# Tuning a nanobody against an OmpA family protein

The target is an OmpA family protein from Paraburkholderia, possibly just one domain of it. The binder is a 115-residue nanobody.

Target sequence: MKGIRQLHINGYTDRLGSDAYNQQLSLQRAQTVREYLRNHGVTLPITAQGYGKANPLAECPRKKRDELVQCLAPNRRVEIDFVRDQG

Starting nanobody: QVQLQESGGGLVQPGGSLRLSCAASGSVSSIIAMGWYRQPPGKQREWVATILINGSTYYADSVKGRFAISRDNAKNTVYLQMNDLKPEDTAVYYCNAFTAGGTSWGQGTQVTVSS

A model of the two together, with the target as the first chain:
């Protein structure tokens, strides 16, 4: 990777469920992505962190339960930050 | 869900070239990485190449310098340019897409390198 010195894998959930459950689930998602990258040629340092329901992409106000779960799907995600060299 | 369709396989002479294509459809915004695996006759499926969402590429040692993976984001399509092909490259080539929710696989395309 040109100019990249490490990766940060950030996991997230929707707001449904307990904070403890969401923290664990978001961490597990990030760890799964980290293991995939390590098995596919990435030798850079990789951190994996879970942030639970933080930083939602969709808020979905006034949705019924079944519609709400579908509407919140974009929040159930992993983001990869590519940390560049400073010079 | 992500659906994958490979194409471009065929019969080629040693030293020749082929370009494989893999078109992705469905939940393509969830894809973290796409790549290629291959299964040689009588052997287990082995990793070939991966391209990450930022465009970074990685290769198995056996194909470095001969194969190049690339992506056309507008078409949600990943390519594998295979140059200087050898009989050992004979295999069914599978495209895959990796998401946090799991891995999707194509149906495979046969590549045969033979005189």
């Amino acid at each position: 990777m040109k100019g990249i010195r490490q990766l940060h894998i950030n996991g997230y959930t929707d707001r449904l469920g307990s904070d403890a459950y969401n923290q664990q689930l978001s961490l597990q998602r990030a760890q799964t992505v980290r293991e995939y990258l390590r098995n596919h040629g990435v030798t850079l340092p990789i951190t994996a962190q879970g942030y639970g329901k933080a930083n939602p992409l969709a808020e979905c106000p006034r949705k019924k339960r079944d519609e709400l779960v579908q509407c919140l799907a974009p929040n159930r995600r992993v983001e990869i930050d590519f940390v560049r060299d400073q010079g | 869900q992500v659906q994958l369709q490979e194409s471009g396989g065929g019969l080629v002479q040693p030293g020749g070239s082929l370009r494989l294509s893999c078109a992705a459809s469905g939940s393509v915004s969830s894809i973290i990485a796409m790549g290629w695996y291959r299964q040689p006759p009588g052997k287990q499926r082995e990793w070939v190449a991966t391209i990450l969402i930022n465009g970074s590429t990685y290769y198995a040692d056996s194909v470095k310098g001969r194969f190049a993976i690339s992506r056309d984001n507008a078409k949600n399509t990943v390519y594998l340019q295979m140059n200087d092909l050898k009989p050992e490259d004979t295999a069914v080539y599978y495209c895959n897409a990796f998401t946090a929710g799991g891995t999707s696989w194509g149906q495979g395309t046969q590549v045969t390198v033979s005189s």

The site on the target spans helix residues T32, V33, Y36, L37 and N39, strand residues V78, I80 and F82, and loop residues M1, I4, H40, G41 and V42. Numbering runs sequentially along each chain, without an antibody scheme.

Every structure and outcome here comes from computation, with nothing measured in an assay. In each round, a script makes a substitution in the nanobody, and the variant is compared with the parent sequence, the best design so far.

## Round 1: A100→S

Q: How does A100→S change predicted binding?

A: It leaves it about as is. A100, in the nanobody's CDR3, rests against target V78, and serine does the same. The added hydroxyl gains no hydrogen bond to the target, so it seems to offer little. The starting design remains the parent sequence.

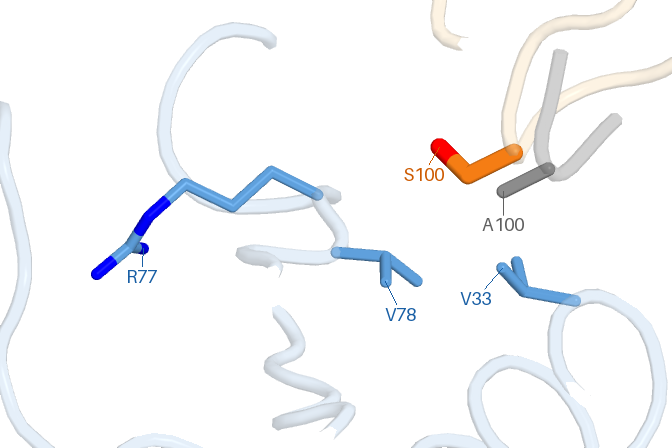
A100→S beside target V33, R77 and V78, with the old side chain gray, the new one orange and target residues blue. These views use one predicted model apiece and draw its polar contacts as dashes; the text follows the consensus of the predictions, so the two can differ.

## Round 2: L52→V

Q: Quick sanity check on L52→V: predicted gain, loss, or wash?

A: A large loss. Leucine in CDR2 meets target L37, a hydrophobic pairing, while the valine variant yields no reliable complex. Valine is shorter and branches nearer the backbone, so the fit may depend on leucine's shape. L52 stays.

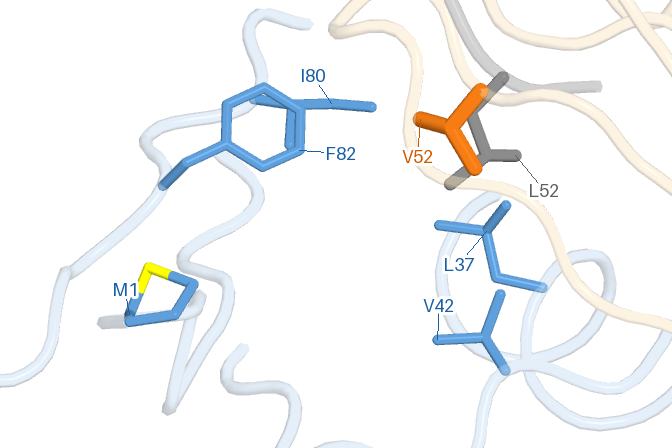
L52→V with target M1, L37, V42, I80 and F82.

## Round 3: F98→I

Q: Up, down, or flat: where does F98→I send predicted binding?

A: Sharply down. The CDR3 phenylalanine lies across target T32, V33 and Y36. With isoleucine, the nanobody cannot be placed with confidence. Both side chains are hydrophobic, so reach or shape probably matters too. F98 stays.

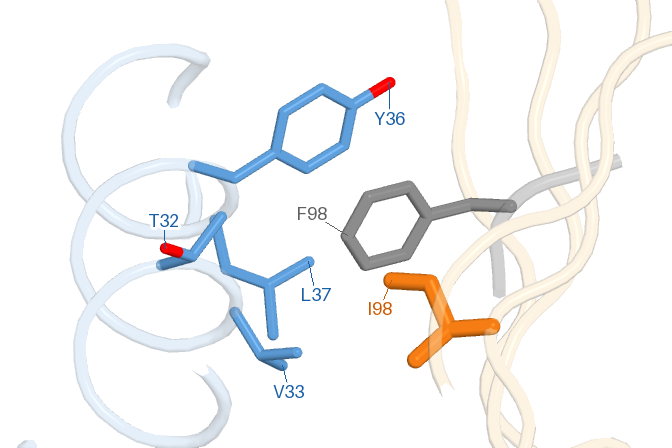
F98→I with target T32, V33, Y36 and L37.

## Round 4: N96→H

Q: What does N96→H do to modelled binding?

A: It boosts it. Asparagine in CDR3 only grazes target Y36, whereas histidine packs against it and forms a hydrogen bond. A polar ring plausibly suits tyrosine, which offers both an aromatic surface and a hydroxyl. This variant becomes the parent sequence.

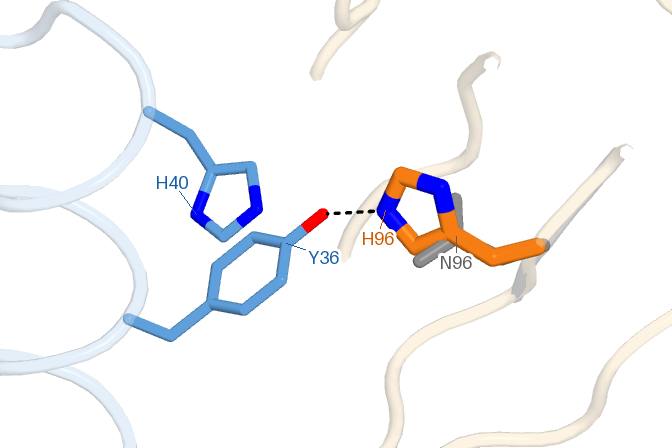
N96→H with target Y36 and H40.

## Round 5: F98→M

Q: Is F98→M a predicted gain, loss, or wash?

A: A wash. Methionine covers target T32, V33 and Y36, just as phenylalanine does. Elsewhere, nanobody I32 picks up target V78 and I80, and nanobody A100 meets target R77, with no net benefit. A long, flexible side chain can apparently stand in for the ring. The parent sequence keeps F98.

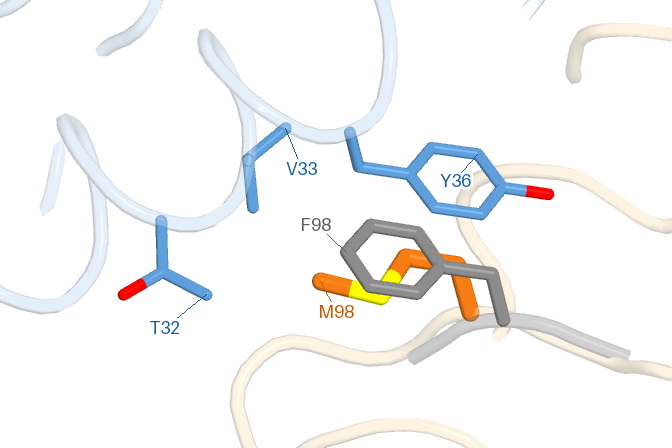
F98→M with target T32, V33 and Y36.

## Round 6: L52→F

Q: Does computed binding go up, down, or stay flat with L52→F?

A: Far down. Phenylalanine keeps leucine's contact with target L37 and adds M1, Y36 and V42. Nanobody Y58 gains a hydrogen bond to the target's M1 backbone, but nanobody I53 loses target F82. The ring may displace CDR2, and touching more of the target does not compensate. L52 stays.

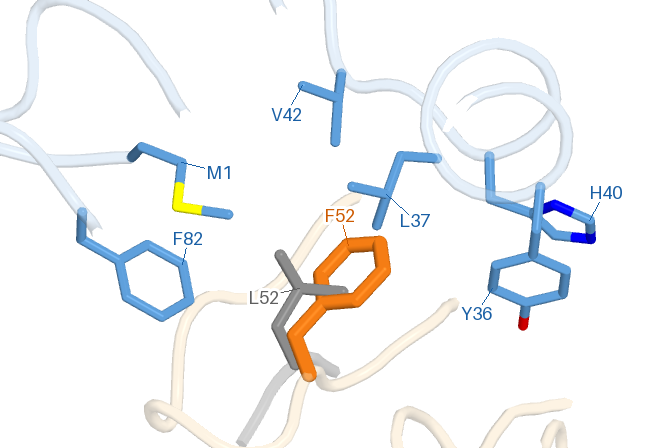
L52→F with target M1, Y36, L37, H40, V42 and F82.

## Round 7: F98→P

Q: Briefly, how is F98→P expected to change binding?

A: It erodes it. Proline holds on to target Y36 but gives up T32 and V33. Nanobody A33 loses target Y36, and nanobody L52 loses target L37. The nanobody's A100 trades target V78 for R29 and R77, while its I32 gains target I80. Short, rigid proline seems unable to span the helix surface, and the interface shifts. F98 stays.

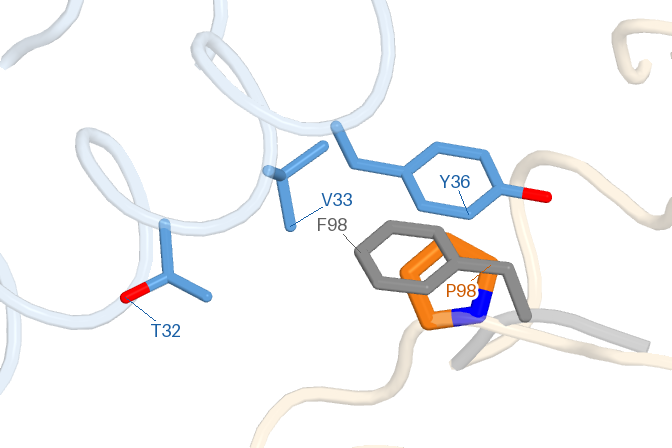
F98→P with target T32, V33 and Y36.

## Round 8: S56→R

Q: Quick check on S56→R: gain, loss, or wash in the prediction?

A: A heavy loss. The small CDR2 serine sits against target M1. Arginine contacts target I4 instead and brings its positive charge near target R84. Repulsion between like charges is a likely contributor, though bulk could also matter. S56 stays.

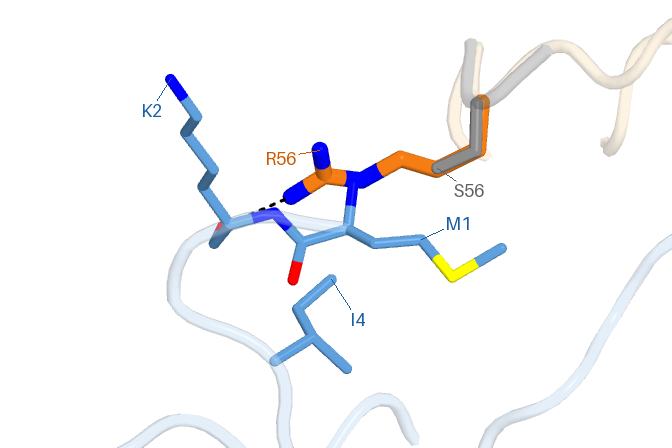
S56→R with target M1, K2 and I4.

## Round 9: N54→S

Q: Up, down, or flat for modelled binding with N54→S?

A: Steeply down. Asparagine in CDR2 leans on target F82, and the serine variant has no trustworthy binding arrangement. The amide may supply useful surface or support the loop's shape, but the contacts cannot settle which. N54 stays.

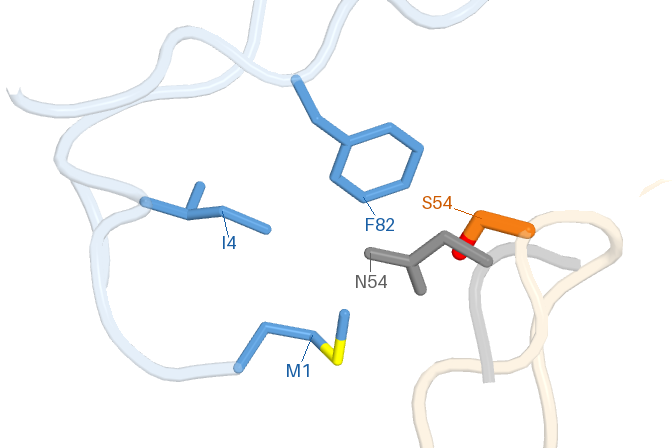
N54→S with target M1, I4 and F82.

## Round 10: A100→G

Q: How does A100→G affect predicted binding?

A: It hardly changes it. Without alanine's methyl group, the contact with target V78 goes, and glycine just brushes target T32 and V33. Since serine is also neutral here, this CDR3 position appears to contribute little. The parent sequence keeps A100.

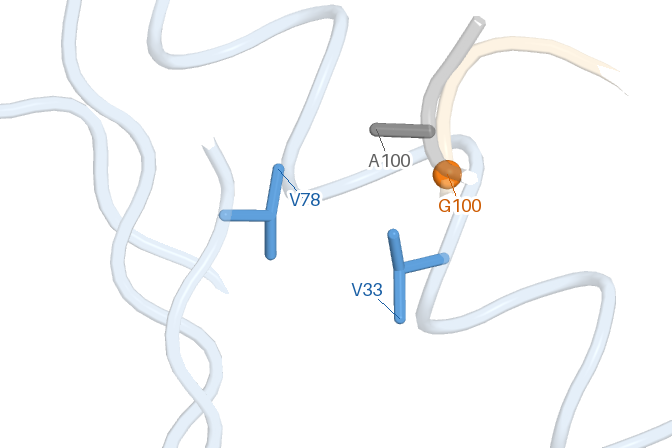
A100→G with target V33 and V78.

## Round 11: F98→I

Q: With H96 now in the nanobody, is F98→I a predicted gain, loss, or wash?

A: A loss, though milder than in round 3. Isoleucine touches target V33 and Y36 but misses T32. Nanobody I32 gains target V78 and I80, and nanobody A100 gains target R77.

Methionine brings those same gains, but here nanobody A33 and L52 also lose target Y36 and L37, respectively, as they do with proline. Spanning the helix as far as target T32 may help keep the nanobody seated. F98 stays.

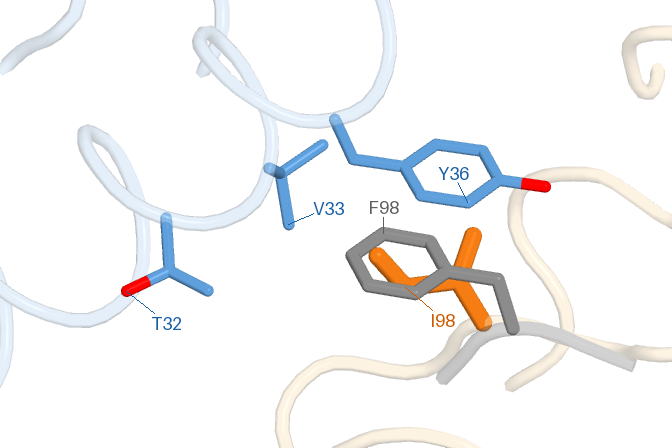
F98→I with target T32, V33 and Y36.

## Round 12: I32→L

Q: Which way does I32→L move computed binding: up, down, or flat?

A: Up. Isoleucine in CDR1 contacts target V33, and leucine keeps that contact while reaching target V78 and I80. The two side chains are isomers, so the benefit probably comes from shape: branching farther out may help leucine bridge the hydrophobic helix and strand surfaces. L32 joins H96 in the parent sequence.

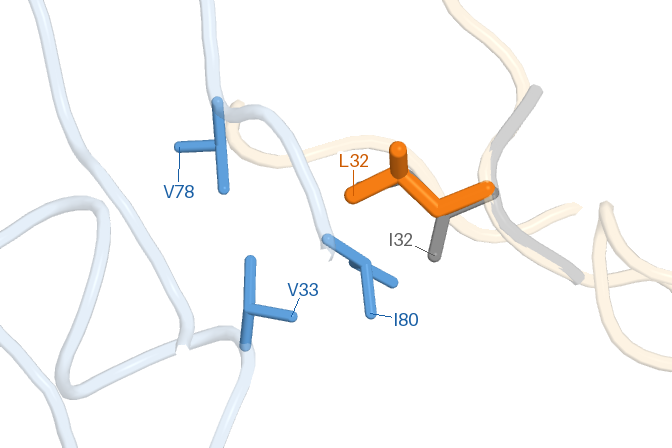
I32→L with target V33, V78 and I80.

## Round 13: I53→W

Q: In short, what is I53→W expected to do to binding?

A: It erodes it badly. Isoleucine in CDR2 packs against target F82, and tryptophan touches both F82 and I80. The contacts alone do not explain the drop, though the large indole may be hard to accommodate. I53 stays.

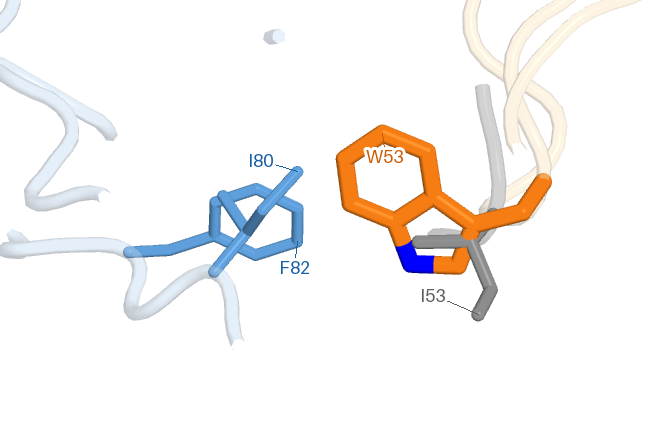
I53→W with target I80 and F82.

## Round 14: Y58→H

Q: Gain, loss, or wash: what is the prediction for Y58→H?

A: A gain. The CDR2 tyrosine touches target M1, G41 and V42. Histidine keeps only G41, but adds a hydrogen bond to its backbone. Glycine leaves its backbone accessible, and a compact polar ring seems well placed to use it. H58 enters the parent sequence alongside L32 and H96.

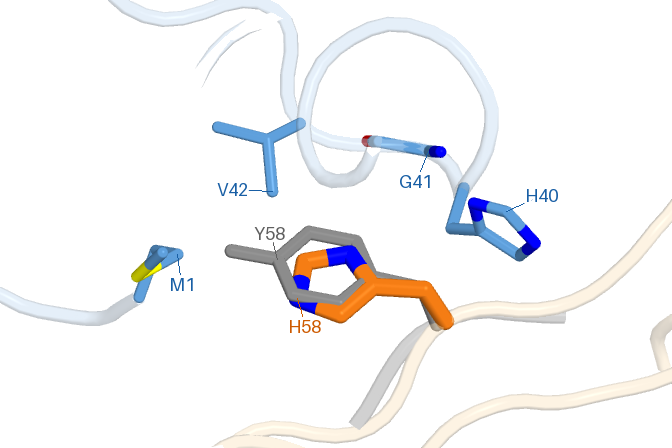
Y58→H with target M1, H40, G41 and V42.

## Round 15: L52→Y

Q: Is predicted binding up, down, or flat with L52→Y?

A: Down by a wide margin. Leucine's packing against target L37 gives way to a complex too uncertain to interpret. Given the valine and phenylalanine results, a narrow shape requirement looks likelier than a problem with the hydroxyl alone. L52 stays.

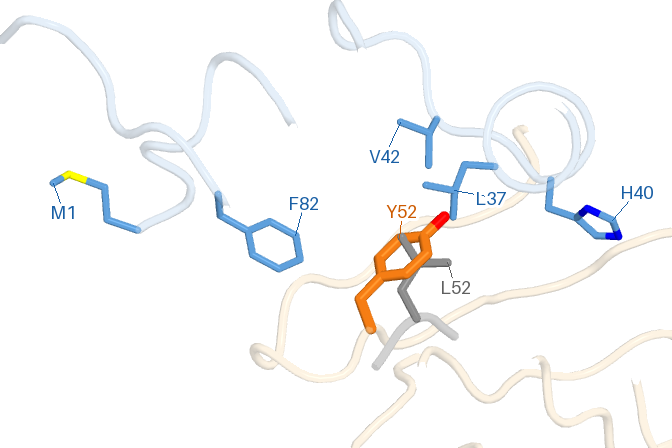
L52→Y with target M1, L37, H40, V42 and F82.

## Round 16: I53→V

Q: How does modelled binding respond to I53→V?

A: It stays about the same. Valine is a carbon shorter than isoleucine but still reaches target F82. Set beside tryptophan, this suggests that a compact, branched hydrophobic side chain is enough. The parent sequence keeps I53.

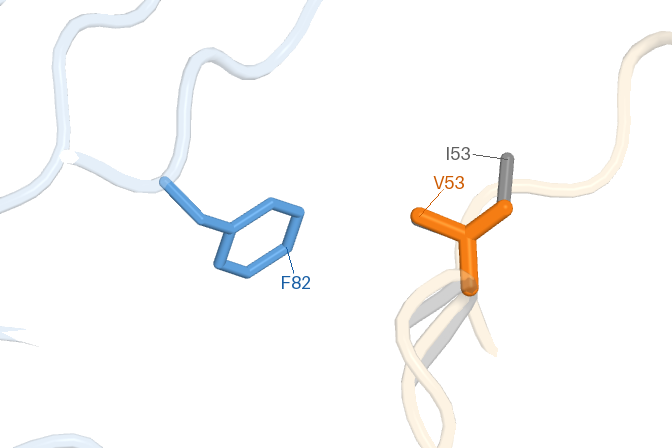
I53→V with target F82.

## Round 17: A33→E

Q: Sanity check on A33→E: expected gain, loss, or wash?

A: A large loss. Alanine in CDR1 tucks against target Y36, while glutamate leaves no credible docked structure. A longer, charged side chain may be both crowded and cut off from water here. A33 stays.

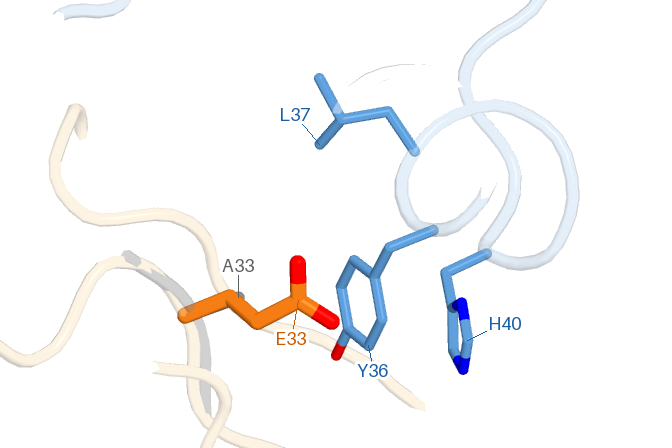
A33→E laid onto the parent sequence's pose, with target Y36, L37 and H40.

## Round 18: H58→W

Q: Up, down, or flat: how does H58→W affect computed binding?

A: Sharply down. Tryptophan touches target G41, V42 and L44 but lacks histidine's hydrogen bond to the G41 backbone. Nanobody L52 gains target F82, while nanobody T50 loses target Y36. As with tyrosine, wider coverage seems a poor substitute for that bond, and the extra bulk may add to the cost. H58 stays.

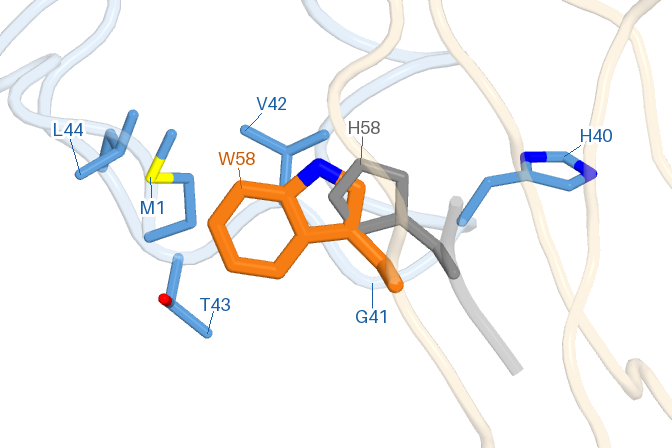
H58→W with target M1, H40, G41, V42, T43 and L44.

## Round 19: L52→W

Q: What does L52→W do to predicted binding?

A: It erodes it severely. Where leucine fits against target L37, tryptophan produces no dependable model of the complex. This is consistent with a spot that suits neither aromatic bulk nor the shorter valine. L52 stays.

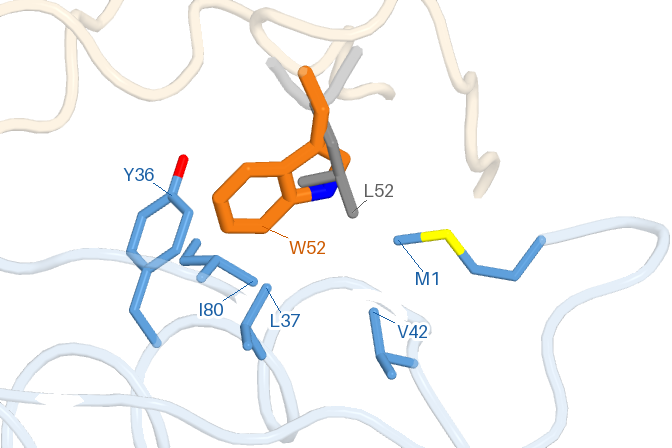
L52→W with target M1, Y36, L37, V42 and I80.

## The resulting design

The best design carries I32→L + Y58→H + N96→H. It is predicted to bind far better than the starting nanobody, and its modelled interface is confident.

Final nanobody: QVQLQESGGGLVQPGGSLRLSCAASGSVSSILAMGWYRQPPGKQREWVATILINGSTHYADSVKGRFAISRDNAKNTVYLQMNDLKPEDTAVYYCHAFTAGGTSWGQGTQVTVSS

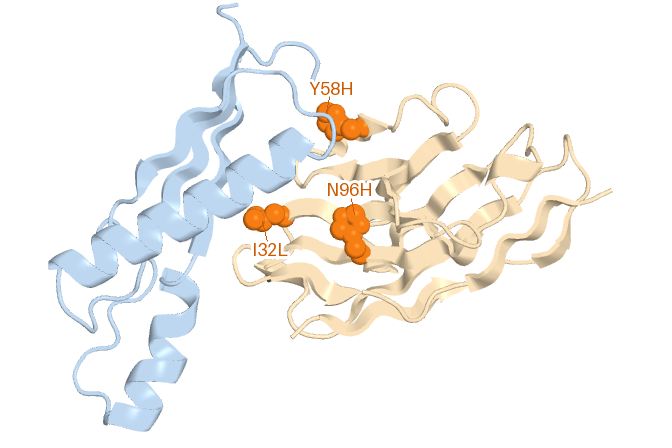
The whole final complex, with the target pale blue, the nanobody pale orange and the side chains changed by I32→L + Y58→H + N96→H as orange spheres.

## What this target wants from a binder

The predictions favor closely fitted hydrophobic side chains along the target's helix and strands. Binder position 98 needs to span target T32, V33 and Y36, as phenylalanine or methionine can. Leucine at binder position 32 links target V33 and I80, and leucine at 52 is the only residue tried that suits target L37. Against target F82, the binder does well with isoleucine or valine at 53 and asparagine at 54.

They also favor well-placed hydrogen bonds, from binder H96 to target Y36 and from binder H58 to the target's G41 backbone. The binder's framework Y37 bonds to target H40, with its W47 and T50 packed against the same residue, though none of these is varied here. Binder position 100 tolerates alanine, serine or glycine.

On the binder, the predictions argue against aromatics or valine at 52, tryptophan at 53 or 58, serine at 54, and isoleucine or proline at 98. They prefer the small A33 and S56 to long, charged replacements, including an arginine that lands near target R84. Across this site, the modelled gains appear to come from shape and hydrogen-bond placement more than from added bulk.